The target was a bacterial protein annotated as calpastatin, possibly a single domain of it: MPQPPNLQRFLDAQQRDYATALSEIRAGRKRSHWMWYIFPQVQGLGYSETARFYAIQNRQEAEAYLQHPVLGPRLREISAALLTLADTDATHIMGSPDDLKLRSSMTLFAALEGADPVFQRVLDKFFGGEPDKKTLQLLRQHP

The starting binder was a nanobody of 113 residues: QVQLQESGGGLVQAGGSLRLSCAASGNSYGLGNMGWYRQAPGKEREFVAAIYSDGGTNYADSVKGRFTISRDNAKNTVYLQMNSLKPEDTAVYYCASRAKLYWGQGTQVTVSS

Both chains are numbered sequentially, so nanobody positions do not follow an antibody numbering scheme. Every structure and outcome here was computed, and no binding was measured.

The site ran from a target helix bearing Ala110 and Ala111, through a loop containing Glu113, to a helix presenting Pro117, Gln120, Arg121 and Asp124. Beyond these lay a loop with Glu130 and Pro131, then helical Leu136 and Arg140. In the starting model, the binder's CDR1 met Glu113 and its CDR2 lay against the Pro117 helix. CDR3 reached from Ala110 across to Arg140.

The first mutant, Ser53Gly in CDR2, ranked about level with the starting design. The serine had only grazed the target's Ala115 and Pro117, and glycine still brushed Pro117. Elsewhere, binder Tyr29 lost its packing against Glu113, and binder Ala99 lost its backbone hydrogen bond to Gln120. The serine side chain apparently contributed little, and the starting design remained the current lead.

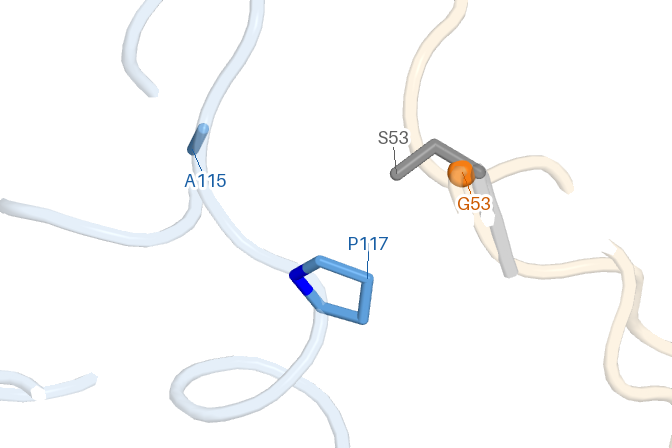
Ser53Gly beside target Ala115 and Pro117, with the old side chain in gray, the new one in orange and target residues in blue. In every panel, a dashed line is a polar contact in that particular model; the text counts only contacts that most of the models share.

Tyr29Ser, in CDR1, increased predicted affinity. The tyrosine had rested against the target's Glu113 and Gly114 while its backbone hydrogen-bonded to Glu113. Serine gave up Gly114 but kept both the bond and the packing at Glu113. A small polar residue may sit more comfortably than a bulky ring beside this acidic loop, although the contacts alone did not explain the gain. This mutant became the current lead.

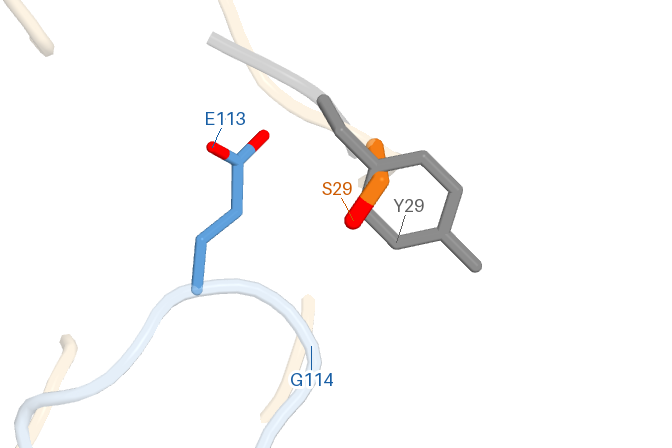
Tyr29Ser next to target Glu113 and Gly114.

With Tyr52Arg in CDR2, predicted affinity fell sharply. The tyrosine had lain across the target's Pro117, Gln120 and Arg121 and formed a hydrogen bond with Asp124. The mutant could not be placed reliably on the target. Arginine might in principle pair with Asp124, but it probably made a poor substitute for the ring and would bring positive charge close to Arg121.

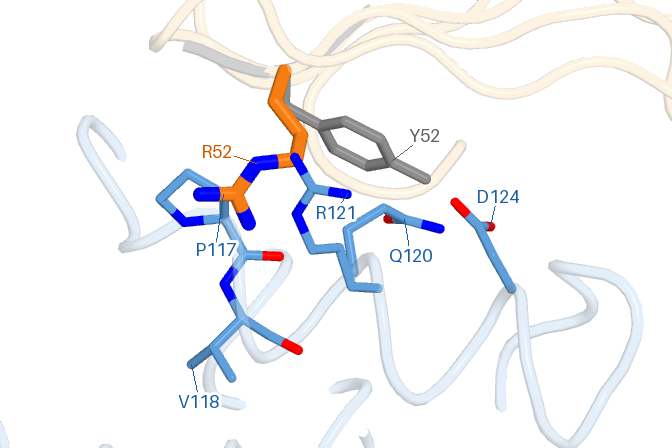
Tyr52Arg laid onto the earlier design's pose, with target Pro117, Val118, Gln120, Arg121 and Asp124.

Leu101Arg, in CDR3, made the modelled interaction much weaker. Leucine had nestled against the target's Leu136 and Arg140, with a backbone hydrogen bond to the latter. Arginine left both, instead contacting Ala111 and hydrogen-bonding to its backbone. Binder Arg98 also moved away from the like-charged target Arg59, but that did not compensate. A greasy patch bordered by an arginine is plausibly a poor home for another positive charge.

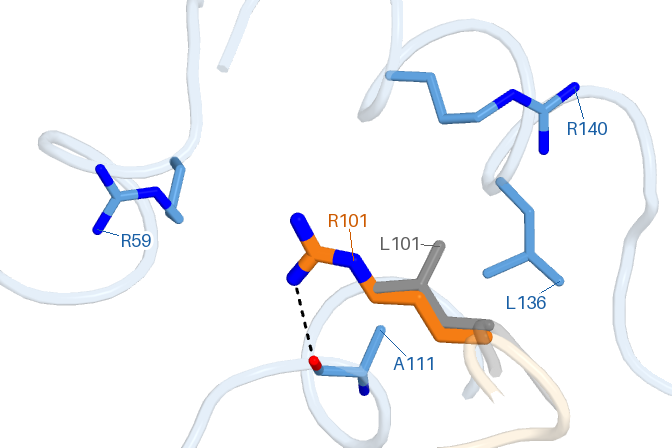
Leu101Arg among target Arg59, Ala111, Leu136 and Arg140.

The CDR2 mutant Asp54Ala ranked far below the current lead. Aspartate had formed a salt bridge with the target's Arg121 and touched Pro117. With alanine, no dependable binding arrangement emerged. Since the mutation removed the carboxylate, the likeliest reading was that the charge pair helped hold CDR2 on this helix.

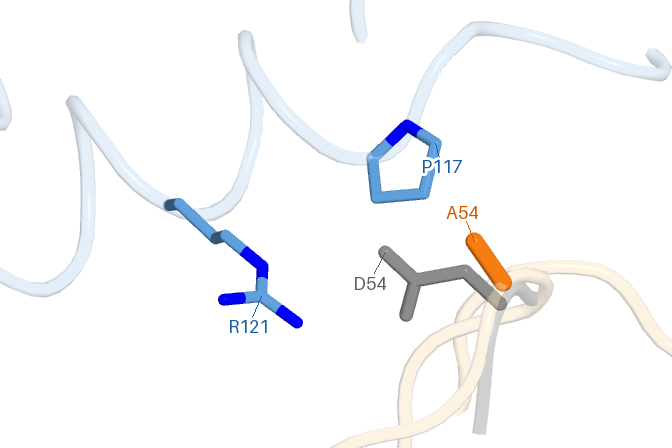
Asp54Ala near target Pro117 and Arg121.

Leu101Phe left predicted affinity essentially unchanged. Phenylalanine preserved leucine's contacts with the target's Leu136 and Arg140, including the backbone hydrogen bond, and also reached Ala111 and Leu139. Nearby, binder Arg98 picked up Leu112, while binder Ala99 traded Ala111 for Thr107. Taken with the arginine mutant, this suggested that hydrophobic character mattered more here than exact shape. The wider contact brought no advantage, so leucine stayed.

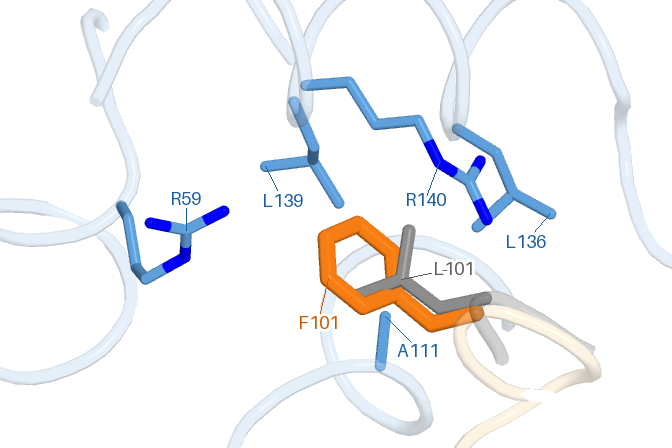
Leu101Phe with target Arg59, Ala111, Leu136, Leu139 and Arg140.

Tyr52Asn lowered predicted affinity steeply, and the binder's position became uncertain. Asparagine can form hydrogen bonds, but it is much shorter than tyrosine. It probably could not cover the target's Pro117, Gln120 and Arg121 while also reaching Asp124.

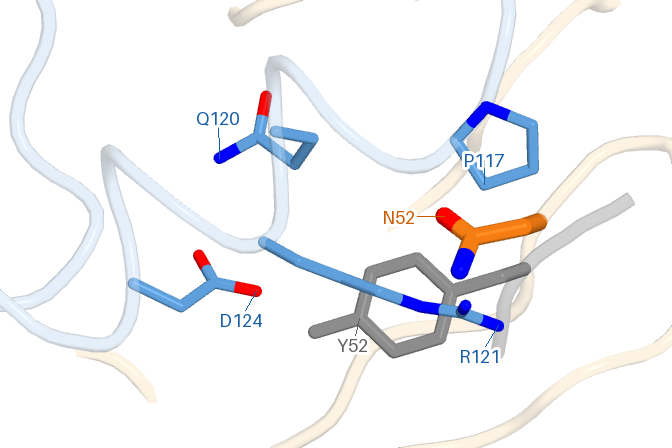
Tyr52Asn facing target Pro117, Gln120, Arg121 and Asp124.

For Arg98Leu in CDR3, the modelled interaction was far weaker. Arginine had lain against the target's Ala111 and Glu113 and hydrogen-bonded to the Ala111 backbone, despite being close to the positive Arg59. Leucine removed that possible repulsion, yet the mutant had no trustworthy pose. Arginine's reach and hydrogen bonding seem to have outweighed the cost of its neighbour, a reminder that an awkward charge is only part of what a residue does.

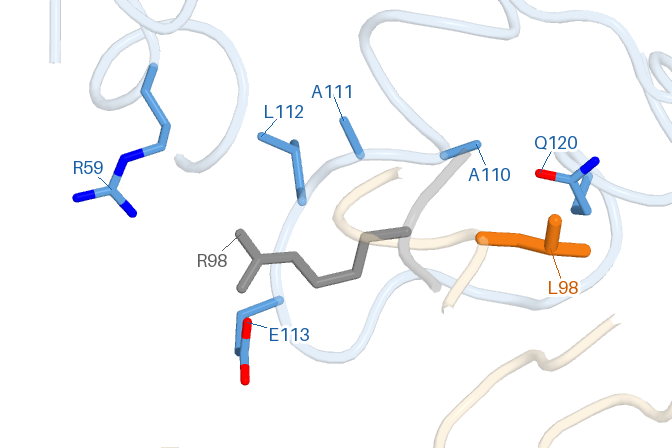
Arg98Leu with target Arg59, Ala110, Ala111, Leu112, Glu113 and Gln120.

Lys100Ala, also in CDR3, raised predicted affinity by a large margin. Lysine had formed a salt bridge with the target's Glu130 and leaned on Pro131, whereas alanine only skimmed Pro131, Leu136 and Arg140. The gains appeared elsewhere. Binder Ser28 formed a hydrogen bond with Glu113, and the framework residue Tyr37 settled against target Gly129 and bonded to its backbone.

Removing the long side chain may have let the nanobody seat itself better. Exposed salt bridges can also be worth little, because both charges must shed water to pair. The design carrying Tyr29Ser/Lys100Ala became the current lead.

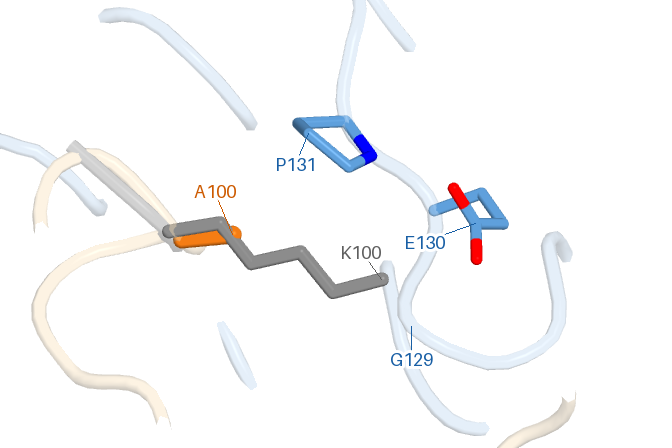
Lys100Ala beside target Gly129, Glu130 and Pro131.

Ser29Glu made no appreciable difference to the ranking. In the current lead, the serine held the target's Glu113 through both its backbone and its side chain. Glutamate lost the side-chain hydrogen bond but retained the backbone bond and the packing. That even a like charge was tolerated suggested that this contact relied mostly on the backbone. Serine was kept.

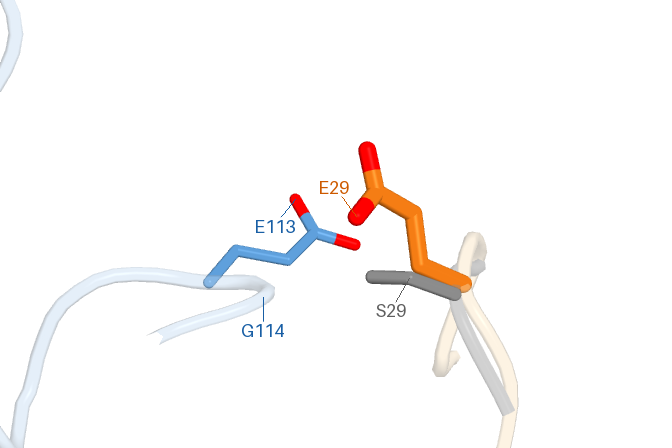
Ser29Glu next to target Glu113 and Gly114.

Asn33Leu, in CDR1, ranked much lower. Asparagine had hydrogen-bonded to the backbone of the target's Ala115 and rested against Pro117. The mutant adopted a different pose, in which leucine lay against Asp124 and Lys125 and made a backbone-to-backbone bond with Asp124. Leucine's side chain cannot form hydrogen bonds, so losing the link to Ala115 may have unsettled the original arrangement.

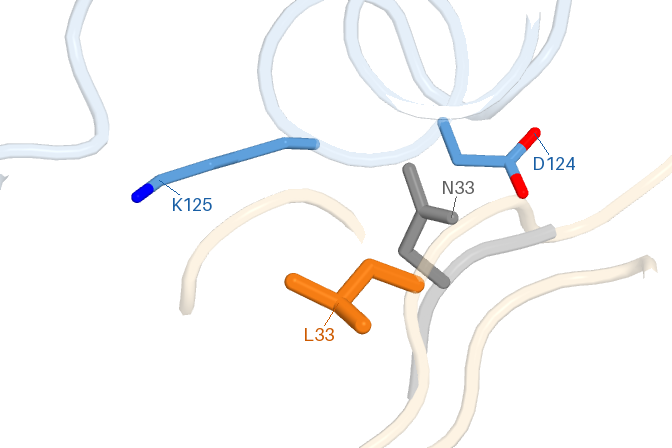
Asn33Leu with target Asp124 and Lys125, the old binder laid onto the new pose.

Predicted affinity also decreased with Asn33Asp, though less severely. Aspartate touched the target's Pro117 and Gln120 but lost the bond to Ala115. Binder Ser28 and Ser29 lost their hydrogen bonds to Glu113, and new bonds from binder Arg98 to the backbones of Ala110 and Leu112 did not make up the difference. Aspartate has nearly the shape of asparagine but lacks its amide donor. Both mutations at this position therefore pointed to a need for a hydrogen-bond donor.

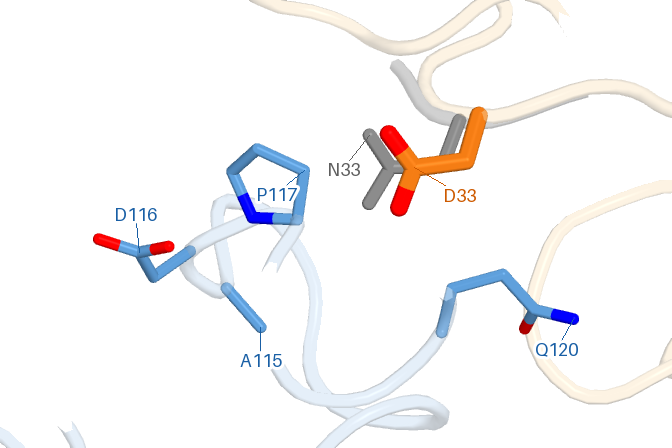
Asn33Asp near target Ala115, Asp116, Pro117 and Gln120.

Tyr52Gln greatly weakened the modelled interaction. Glutamine still touched the target's Pro117 and Gln120 but no longer reached Arg121 or Asp124. Other binder contacts shifted too: Asn33 left Pro117, Tyr37 moved from Gly129 to Pro131, and Phe47 met Gly129. Binder Arg45 lost a salt bridge with Glu130, while binder Glu44 gained one with Lys133. Like arginine and asparagine, glutamine seemed unable to replace a broad ring with a polar tip.

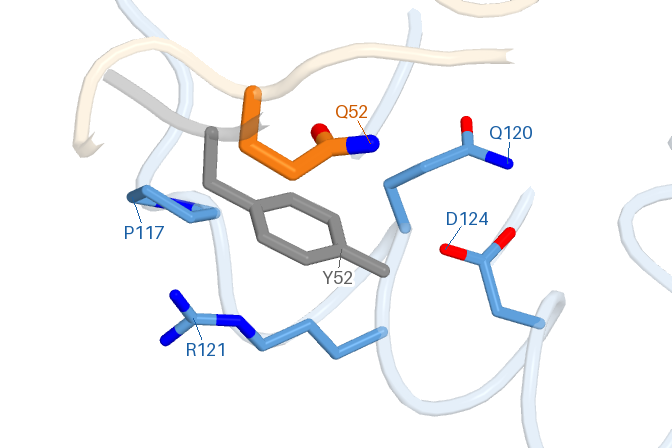
Tyr52Gln facing target Pro117, Gln120, Arg121 and Asp124.

The CDR1 mutant Ser28Lys ranked alongside the current lead. Serine's hydrogen bond to the target's Glu113 gave way to a backbone bond and packing against the same residue. Although the charges were complementary, the lysine formed no salt bridge. The position appeared permissive, and serine stayed.

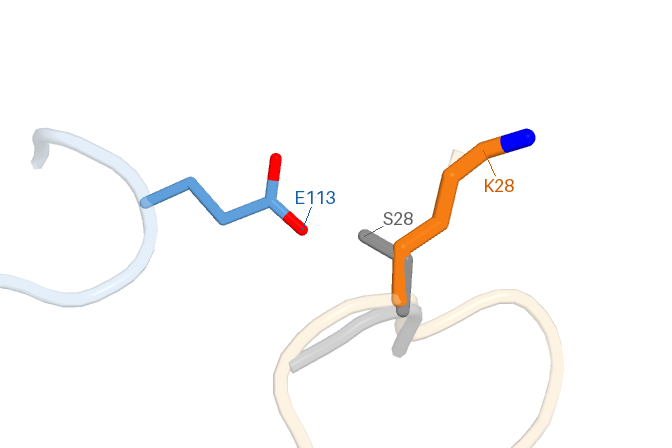
Ser28Lys beside target Glu113.

Ala99Phe, in CDR3, caused a large drop in predicted affinity. Alanine had fitted against the target's Thr107, Ala110 and Ala111, with its backbone hydrogen-bonded to Gln120. The mutant gave no convincing model of the complex. A space snug around a methyl group most likely had no room for a phenyl ring.

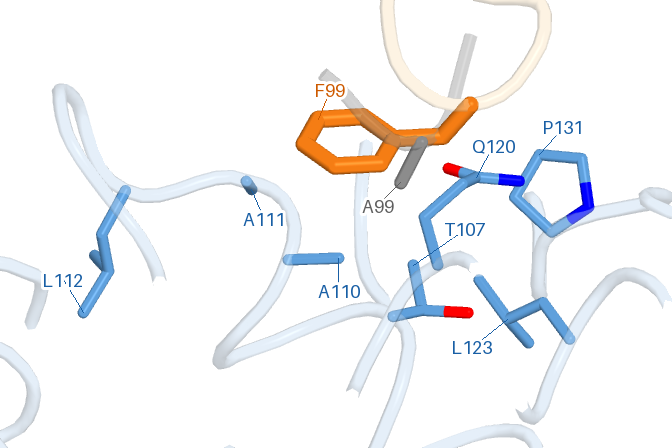
Ala99Phe among target Thr107, Ala110, Ala111, Leu112, Gln120, Leu123 and Pro131.

Ser53Trp ranked far lower than the current lead. Where serine had made only glancing contact, tryptophan pressed against the target's Asp116 and Pro117 and hydrogen-bonded to the Ala115 backbone. However, binder Ser29 lost its backbone bond to Glu113. Since glycine had been tolerated here, bulk may have disturbed the seating of neighbouring CDR1, though the contacts did not fully account for so large a loss.

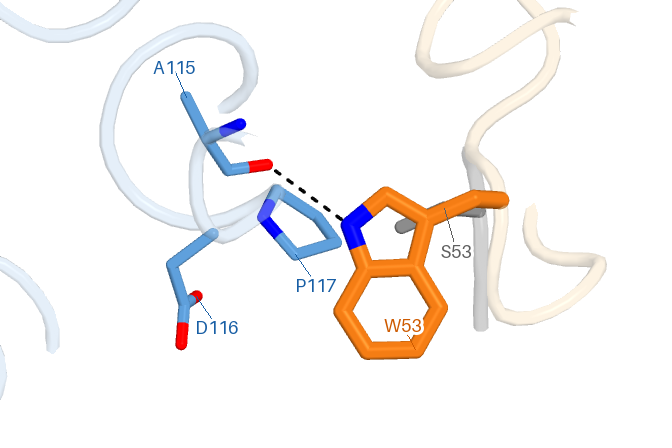
Ser53Trp near target Ala115, Asp116 and Pro117.

The best design overall was Tyr29Ser/Lys100Ala, which ranked far above the start and had a confidently predicted interface: QVQLQESGGGLVQAGGSLRLSCAASGNSSGLGNMGWYRQAPGKEREFVAAIYSDGGTNYADSVKGRFTISRDNAKNTVYLQMNSLKPEDTAVYYCASRAALYWGQGTQVTVSS

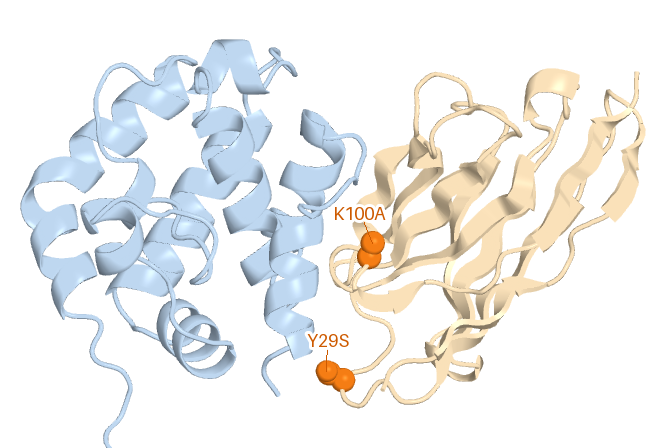
The whole final complex, with the target in pale blue, the binder in pale orange and the side chains changed from the start as orange spheres.

For this target, the predictions favored a binder anchored on the Pro117 helix, with Tyr52 spanning its surface to Asp124 and the acidic Asp54 paired with Arg121. They also favored the amide of Asn33 for the target's Ala115 backbone. In CDR3, they preferred Arg98 bonded to Ala111, a tiny side chain at position 99, and hydrophobic leucine or phenylalanine at 101 against Leu136 and Arg140.

Alanine was favored over lysine at binder position 100, and serine over tyrosine at 29. In the final model, the framework residues Tyr37, Arg45 and Phe47 covered the target from Asp124 to Glu130. Positions 28 and 29 accepted the charged residues tried, without benefit. The predictions argued against bulk at 53 or 99, positive charge at 101, and stripping the hydrogen-bonding or charged groups from 33, 54 and 98. They also argued against trading the Tyr52 ring for a flexible polar side chain.